# Designing a minibinder against a bacterial AtuA-like ferredoxin-fold domain-containing protein

Target sequence: MLKIKVTLGEIAYARSGDKGSSSNVGIIFINSQIFDWAVKNLTCDVVGNYFSKIALGGVERYLMENLNAINFILKDSLDGGGSESLLNDAQGKTHAQGLLKMKVTIPKEIISNEV

Starting minibinder, 69 residues: SERLEAIFDIIEYFAELEQEIPGERPGPEEAERLVRLFAEKGMKYAKGLPVTREIYEEFLREVAERLLN

Co-folded model of the target and the binder:
Amino acid sequence: MLKIKVTLGEIAYARSGDKGSSSNVGIIFINSQIFDWAVKNLTCDVVGNYFSKIALGGVERYLMENLNAINFILKDSLDGGGSESLLNDAQGKTHAQGLLKMKVTIPKEIISNEV
Amino acid sequence: SERLEAIFDIIEYFAELEQEIPGERPGPEEAERLVRLFAEKGMKYAKGLPVTREIYEEFLREVAERLLN
């Protein structure tokens, strides 16, 4: 099985938001086979290591199988929450762009239009 | 696209409510209360878009599975 290296942005869409002192990153994969791969490979540990300097409280995830989506919660990722900084709000809104830059190795056949 | 925006909007609604979901599995009574709360909030939200009802019903099914199983 041939595997290729891509960014998540080539196989998914993402949007993030602020939730108190935490942020969420919703990610929607372009098909169900990529979603199934992501369930096995984009674990809380993998994403937590990727965001290790940001998600100080760790990472949780919630699977939305019917939507081919995962919602990642980056705990304590907005320093102190609330009134601390407008910069932290801007960083929360860019966490999705950061996730989409993650490089992954994935079977070529599950992202091909040729199936 | 309109579908992607609807999915992200629903994810953001769920994220607001995820802070209310305990890290440990809730008991049956609390789980039913949370499912009802999600259904009430989501139904009010879903009326604004043509595709949103279908997507919300799938989302609610996943939330119910998480909380009740």

The site on this AtuA-like protein is a surface of strands with an adjoining loop. Binder helix 1 lays L4, I7, F8, I11 and F14 over a largely hydrophobic patch around target Y13, I28, M64 and L67, while binder E5, D9 and E12 form salt bridges with target R15. Helix 3 also reaches target M64 and L67. Every structure described here, and every gain, loss or tie, is computed rather than measured. All replacements are in the binder, and each variant is built on the running best.

1. E18→Q and F59→H replace residues lying against target Y62 and M64, respectively. Predicted affinity is about unchanged, so the starting design stays. Q18 keeps its contact and H59 adds a hydrogen bond to target N66, with no evident net benefit.

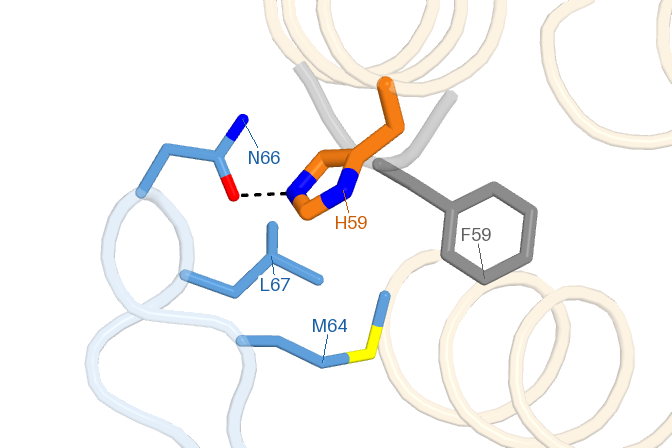
F59→H beside target M64, N66 and L67, with the old side chain gray, the new one orange and target residues blue. These views use one predicted model apiece and draw its polar contacts as dashes; the text follows the consensus of the predictions, so the two can differ.

2. I11→M changes a residue touching target I28, M64 and N71, and F59→W enlarges the ring on target M64. This variant ranks better and becomes the running best. M11 additionally reaches target G26 and A69 and makes a backbone hydrogen bond with N71, while W59 extends to target L67. Together they probably fill the hydrophobic patch more completely.

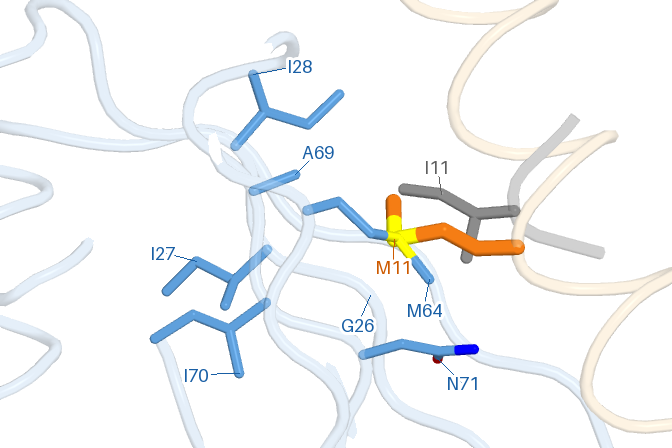
I11→M among target G26, I28, M64, A69 and N71.

3. F8→E replaces a ring spanning target Y13, A14, R15, G26 and I28, while D9→E and E16→D alter salt bridges to target R15 and K19. Predicted affinity falls sharply, and the binder cannot be placed reliably. Putting a charge where the ring was buried is the likeliest cost.

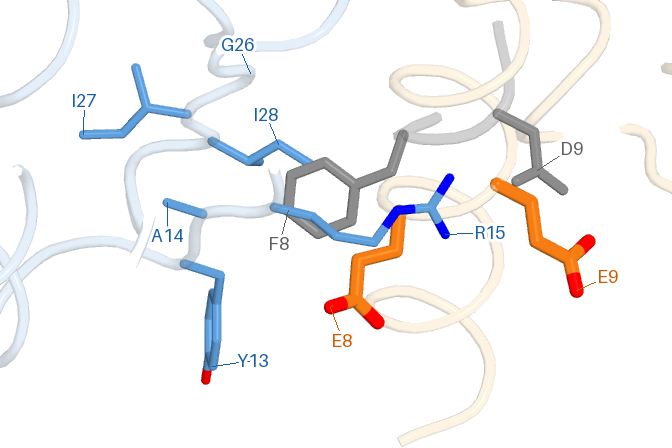
F8→E and D9→E, laid onto the earlier pose near target Y13, R15 and I28.

4. D9→E and E16→W change the partners of target R15 and K19, and V63→I changes a residue with no consistent contact. The result is a poorer predicted binder with an uncertain position. Tryptophan cannot keep the salt bridge to target K19, which may contribute.

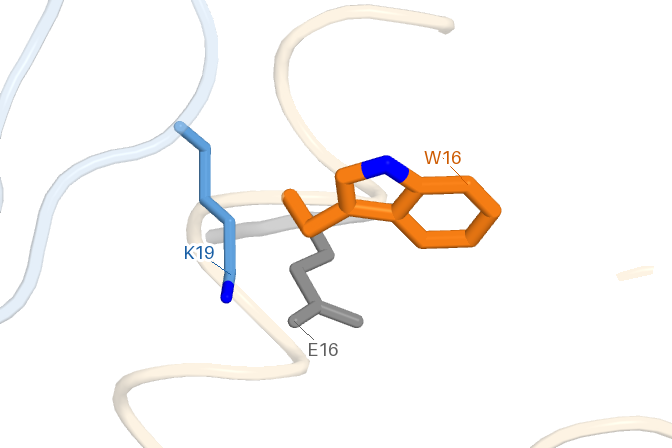
E16→W beside target K19.

5. A15→R lengthens a small residue facing target N24, and W59→G removes the ring on target M64 and L67. The variant ranks worse. The arginine reaches target D18, K19, S23, N24 and I73, hydrogen bonding to the K19 backbone, but G59 only grazes the target loop. Losing the ring may outweigh whatever the arginine adds.

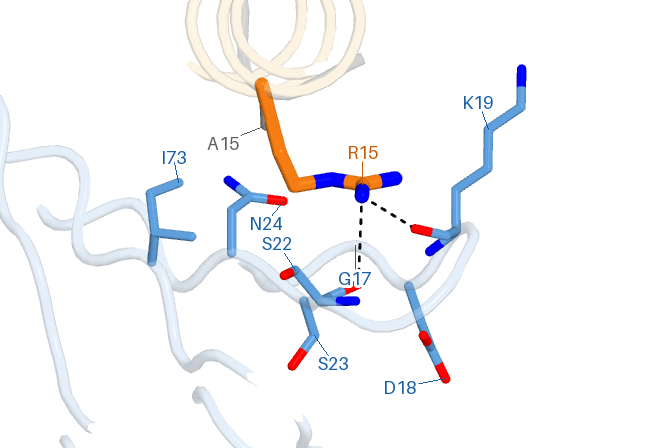
A15→R among target D18, K19, S23, N24 and I73.

6. E18→Y replaces an acid that pairs with target K75 but sits near the like charge of target E60. With it come Q19→F, at a residue hydrogen bonded to the backbone of target K19, and Y56→F, at one without a lasting contact. Predicted affinity rises greatly, and all three are carried forward. Y18 hydrogen bonds to target E60 and lies against Y62 and I73, while F19 covers target S22, S23 and I73. Relieved repulsion and added aromatic packing are both plausible causes.

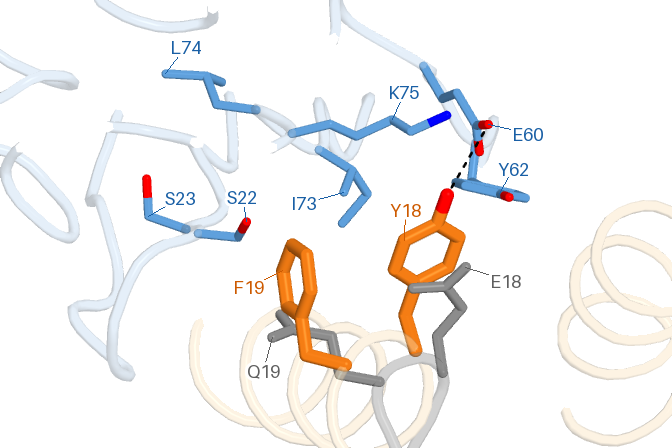
Q19→F and E18→Y with target S22, S23, E60, Y62 and I73.

7. F14→Q puts an amide in place of a ring on target Y62 and M64, while P22→E and G23→E change helix 1 residues with no regular target partner. This is a far better predicted binder and the new running best. Q14 keeps both neighbours and hydrogen bonds to target N71, whereas E22 and E23 only brush target S22 and K19. Binder I10 and L49 gain contacts with target M64 and L67, while binder E16 and F19 lose target K19 and I73. The new hydrogen bond may help, as may removing proline and glycine, both poor helix formers.

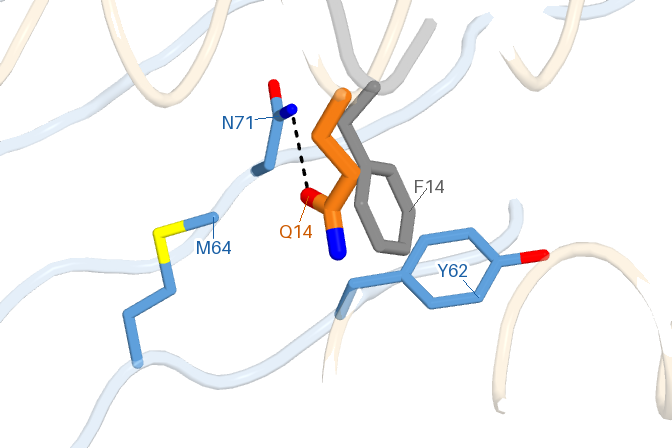
F14→Q beside target Y62, M64 and N71.

8. E22→A trims a residue that skims target S22, and L37→A trims one in helix 2 with no stable target contact. By the model, the variant is much less likely to bind, and it has no dependable pose. The interface contacts do not explain this, though L37 might support the binder's own fold.

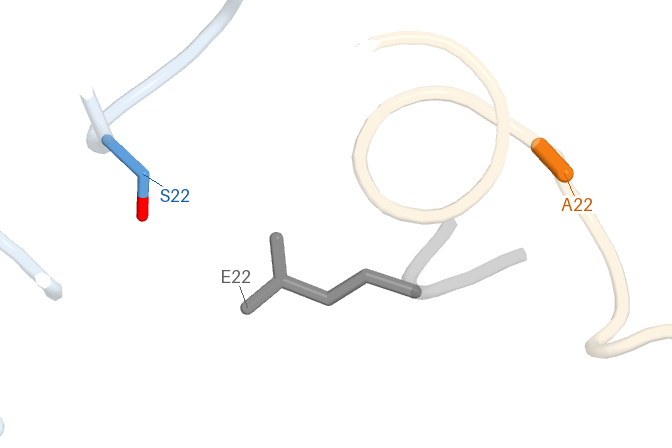
E22→A, laid onto the earlier pose near target S22.

9. I7→R and F8→D put charges where the binder covers target I28, L67 and the Y13–R15 stretch, and E22→T alters the light contact with target S22. The variant ranks far worse, with no clear binding mode. The hydrophobic patch probably cannot repay the cost of stripping water from those charges.

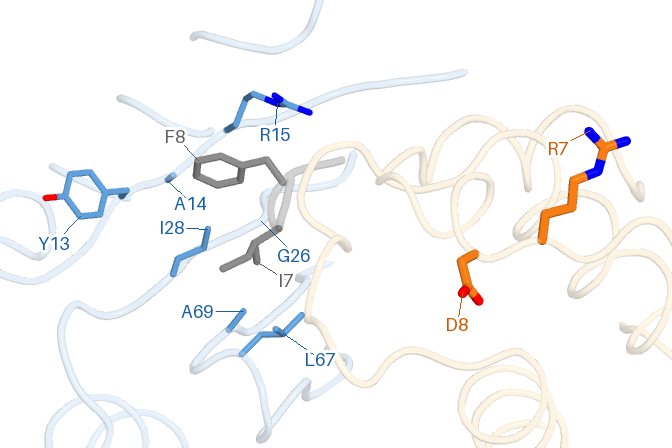
F8→D and I7→R, laid onto the earlier pose near target Y13, R15, I28 and L67.

10. E5→R reverses a charge paired with target R15, Q14→H changes the hydrogen bond partner of target N71, and R53→E reverses a charge with no persistent target contact. Binding is predicted to be much weaker, and the placement is unreliable. Repulsion from target R15 and a poor histidine fit are both candidates.

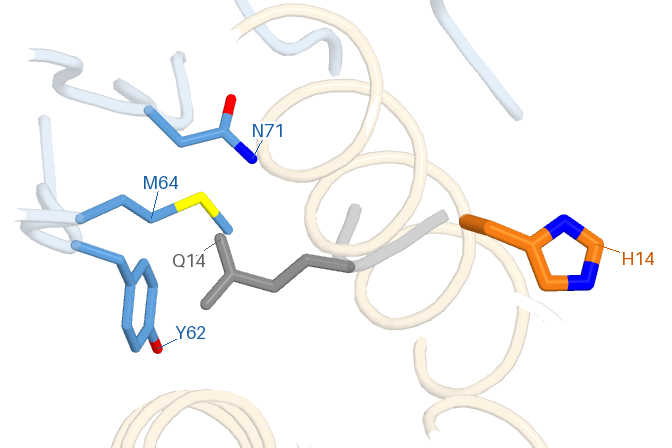
Q14→H, laid onto the earlier pose near target Y62, M64 and N71.

11. I7→F enlarges a residue on target I28 and L67, and Q14→M removes the amide facing target N71. Predicted affinity drops steeply, leaving no trustworthy pose. The ring may crowd its site, and methionine cannot reproduce the amide's hydrogen bonding.

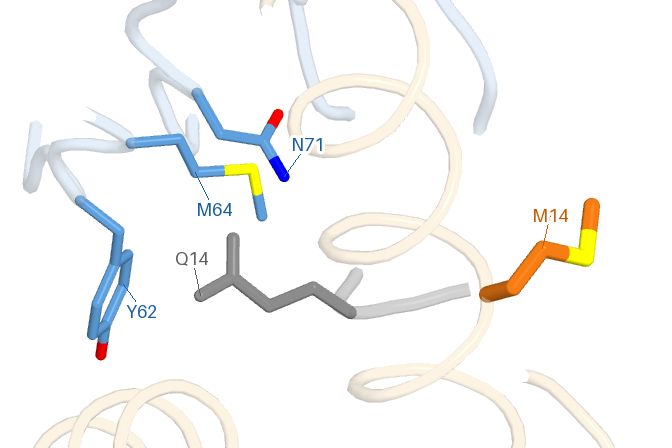
Q14→M, laid onto the earlier pose near target Y62, M64 and N71.

12. M11→I and W59→F restore the starting residues where the binder touches target G26, I28, M64, A69 and N71 and the N66–L67 loop. This is a far poorer predicted binder, with an unresolved position. As in variant 2, the methionine and tryptophan pair is favored, probably for its reach, though their shares cannot be separated.

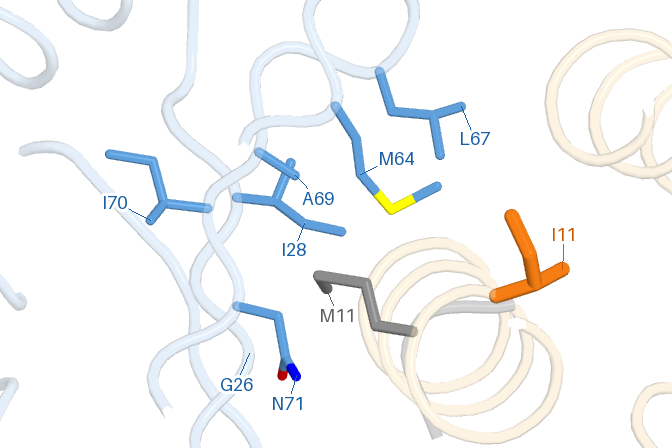
M11→I among target G26, I28, M64, A69 and N71.

13. F8→M removes the ring on target Y13, A14, R15 and I28, and W59→S removes the one on target M64, N66 and L67. The variant ranks far worse and cannot be positioned with confidence. Lost aromatic packing in either helix could be responsible.

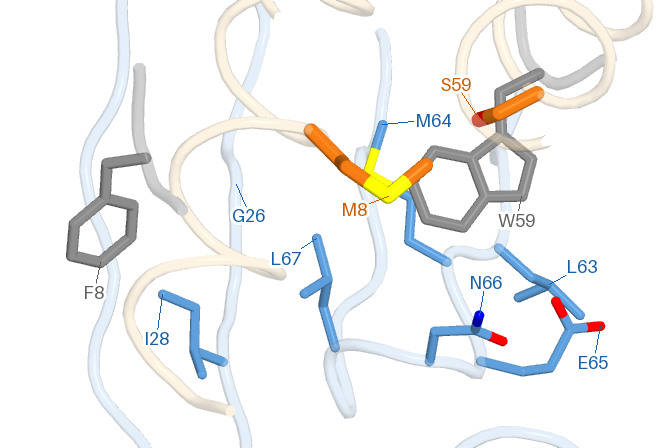
F8→M and W59→S, laid onto the earlier pose near target I28, M64, N66 and L67.

14. D9→E lengthens an acid paired with target R15, and A15→L adds bulk against target N24. The model finds binding much less likely and offers no firm pose. Leucine may be too large here, but every variant containing D9→E has also lost ground.

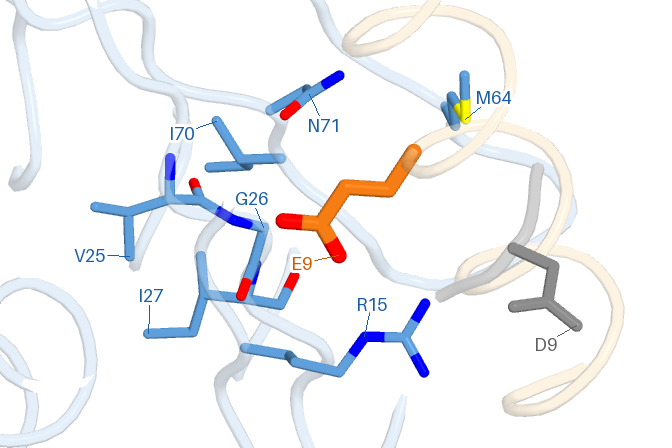
D9→E, laid onto the earlier pose near target R15.

15. L4→S and I7→V shrink residues covering target Y13, I28 and L67, and Q14→D puts a shorter acid by target Y62, M64 and N71. Predicted affinity falls. V7 keeps its partners, but S4 scarcely reaches the target, and D14 retains only target M64. Binder I10, M11 and E62 also lose contacts, although M11 gains target I70. Thinner packing and the missing hydrogen bond to target N71 probably both count.

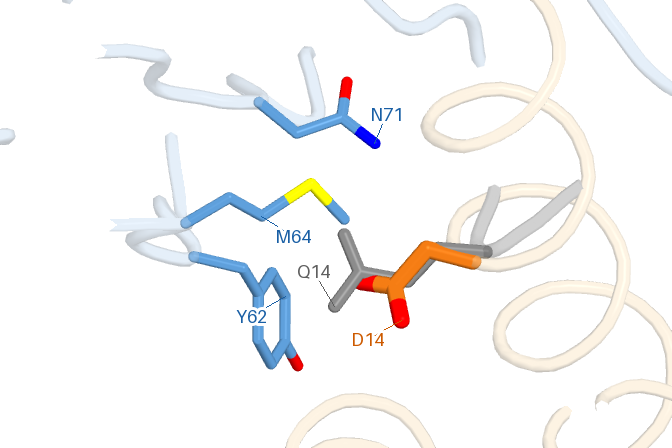
Q14→D beside target Y62, M64 and N71.

16. I7→W adds bulk at target I28 and L67, F8→A removes the ring beside target Y13 and R15, and I10→M changes a contact with target M64. The variant is predicted to bind far more weakly, in no well-defined orientation. A larger neighbour apparently cannot stand in for F8.

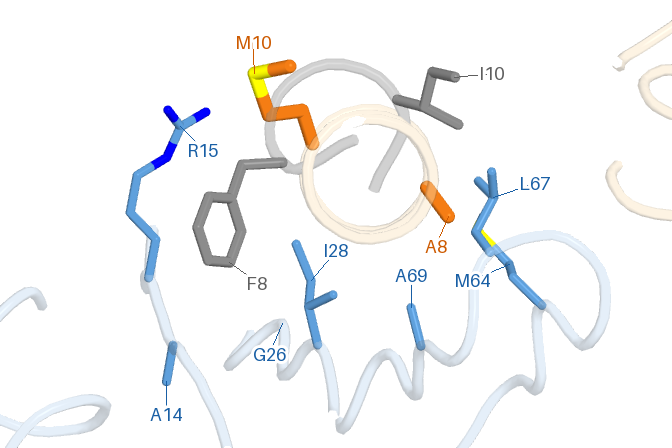
F8→A and I10→M, laid onto the earlier pose near target R15, I28 and M64.

17. F8→D replaces the ring on target Y13, A14, R15 and I28, while L49→Y and E62→M change residues touching target L67 and Y62. The variant ranks far worse. D8 hydrogen bonds to target Y13 and pairs with R15, but binder D9 and E12 lose their own bridges to that arginine. Y49 and M62 make no steady contact, and binder P50 loses its backbone hydrogen bond to target N66. The new polar contacts seem a poor trade for these losses.

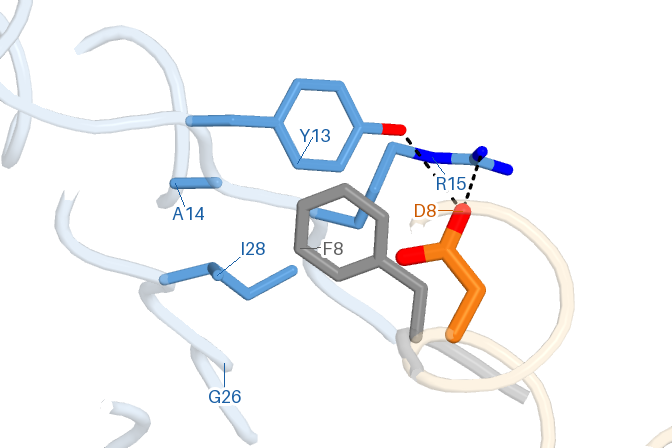
F8→D among target Y13, A14, R15 and I28.

18. M11→V shortens the residue reaching target G26, I28, M64, A69 and N71, and E22→Q neutralizes the acid near target S22. Predicted affinity falls a long way, and the pose becomes uncertain. Like isoleucine, valine is β-branched and may lack methionine's reach, although the lost charge could also matter.

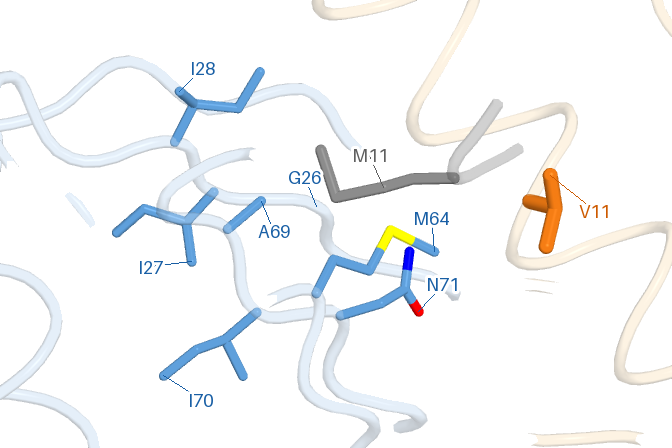
M11→V among target G26, I28, M64, A69 and N71.

19. F8→W enlarges the ring by target Y13 and R15, Y18→I replaces the partner of target E60, and P50→T changes a loop residue on target N66 and L67. The result is a much poorer predicted binder. W8 keeps the same neighbours, but I18 loses target E60, and T50 only grazes target N66. The lost hydrogen bonds and packing may outweigh new contacts from binder F19 to target I73 and from binder E22 to target K75.

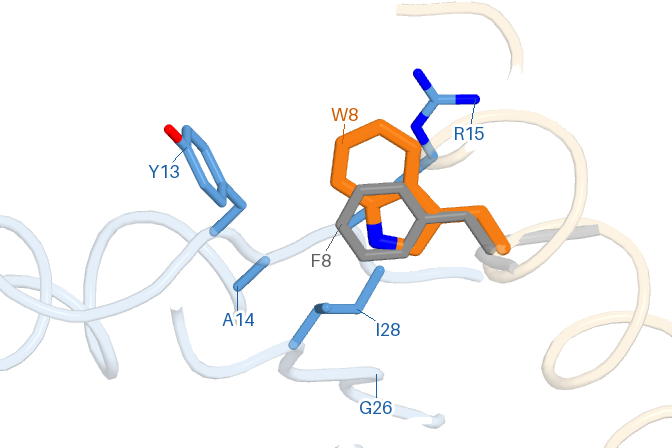
F8→W among target Y13, A14, R15 and I28.

The best design overall is variant 7, which carries I11→M, F14→Q, E18→Y, Q19→F, P22→E, G23→E, Y56→F and F59→W. It ranks far better than the start, and its interface is predicted with confidence.

Final sequence: SERLEAIFDIMEYQAELYFEIEEERPGPEEAERLVRLFAEKGMKYAKGLPVTREIFEEWLREVAERLLN

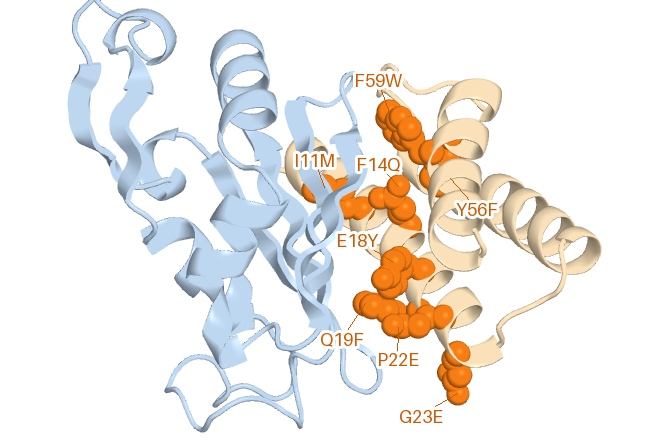
The final complex, with the target pale blue, the binder pale orange and side chains that differ from the start as orange spheres.

Against this target, the predictions favor a helix with a closely fitted hydrophobic face. Binder L4, I7, F8, I10 and a long, flexible M11 cover the patch around target Y13, I28, M64 and L67. A large aromatic at binder position 59, together with binder L49, P50 and V51, covers the target's N66–L67 loop. Around this core, the model prefers acids at binder positions 5, 9 and 12 for target R15, glutamine at 14 for target N71, tyrosine at 18 for target E60, and phenylalanine at 19 over target S22 and S23. Binder position 15 stays small, and binder E62, V63 and R66 meet target Y62.

The predictions disfavor charges at binder positions 7 and 8, β-branched residues at 11, very small residues at 59, and loss of the hydrogen bonding groups at 14 and 18. Every variant that replaces F8, Q14 or E22 ranks lower, so even a position with little target contact, such as 22, deserves care. Because the replacements always come in groups, each single-position preference remains an inference.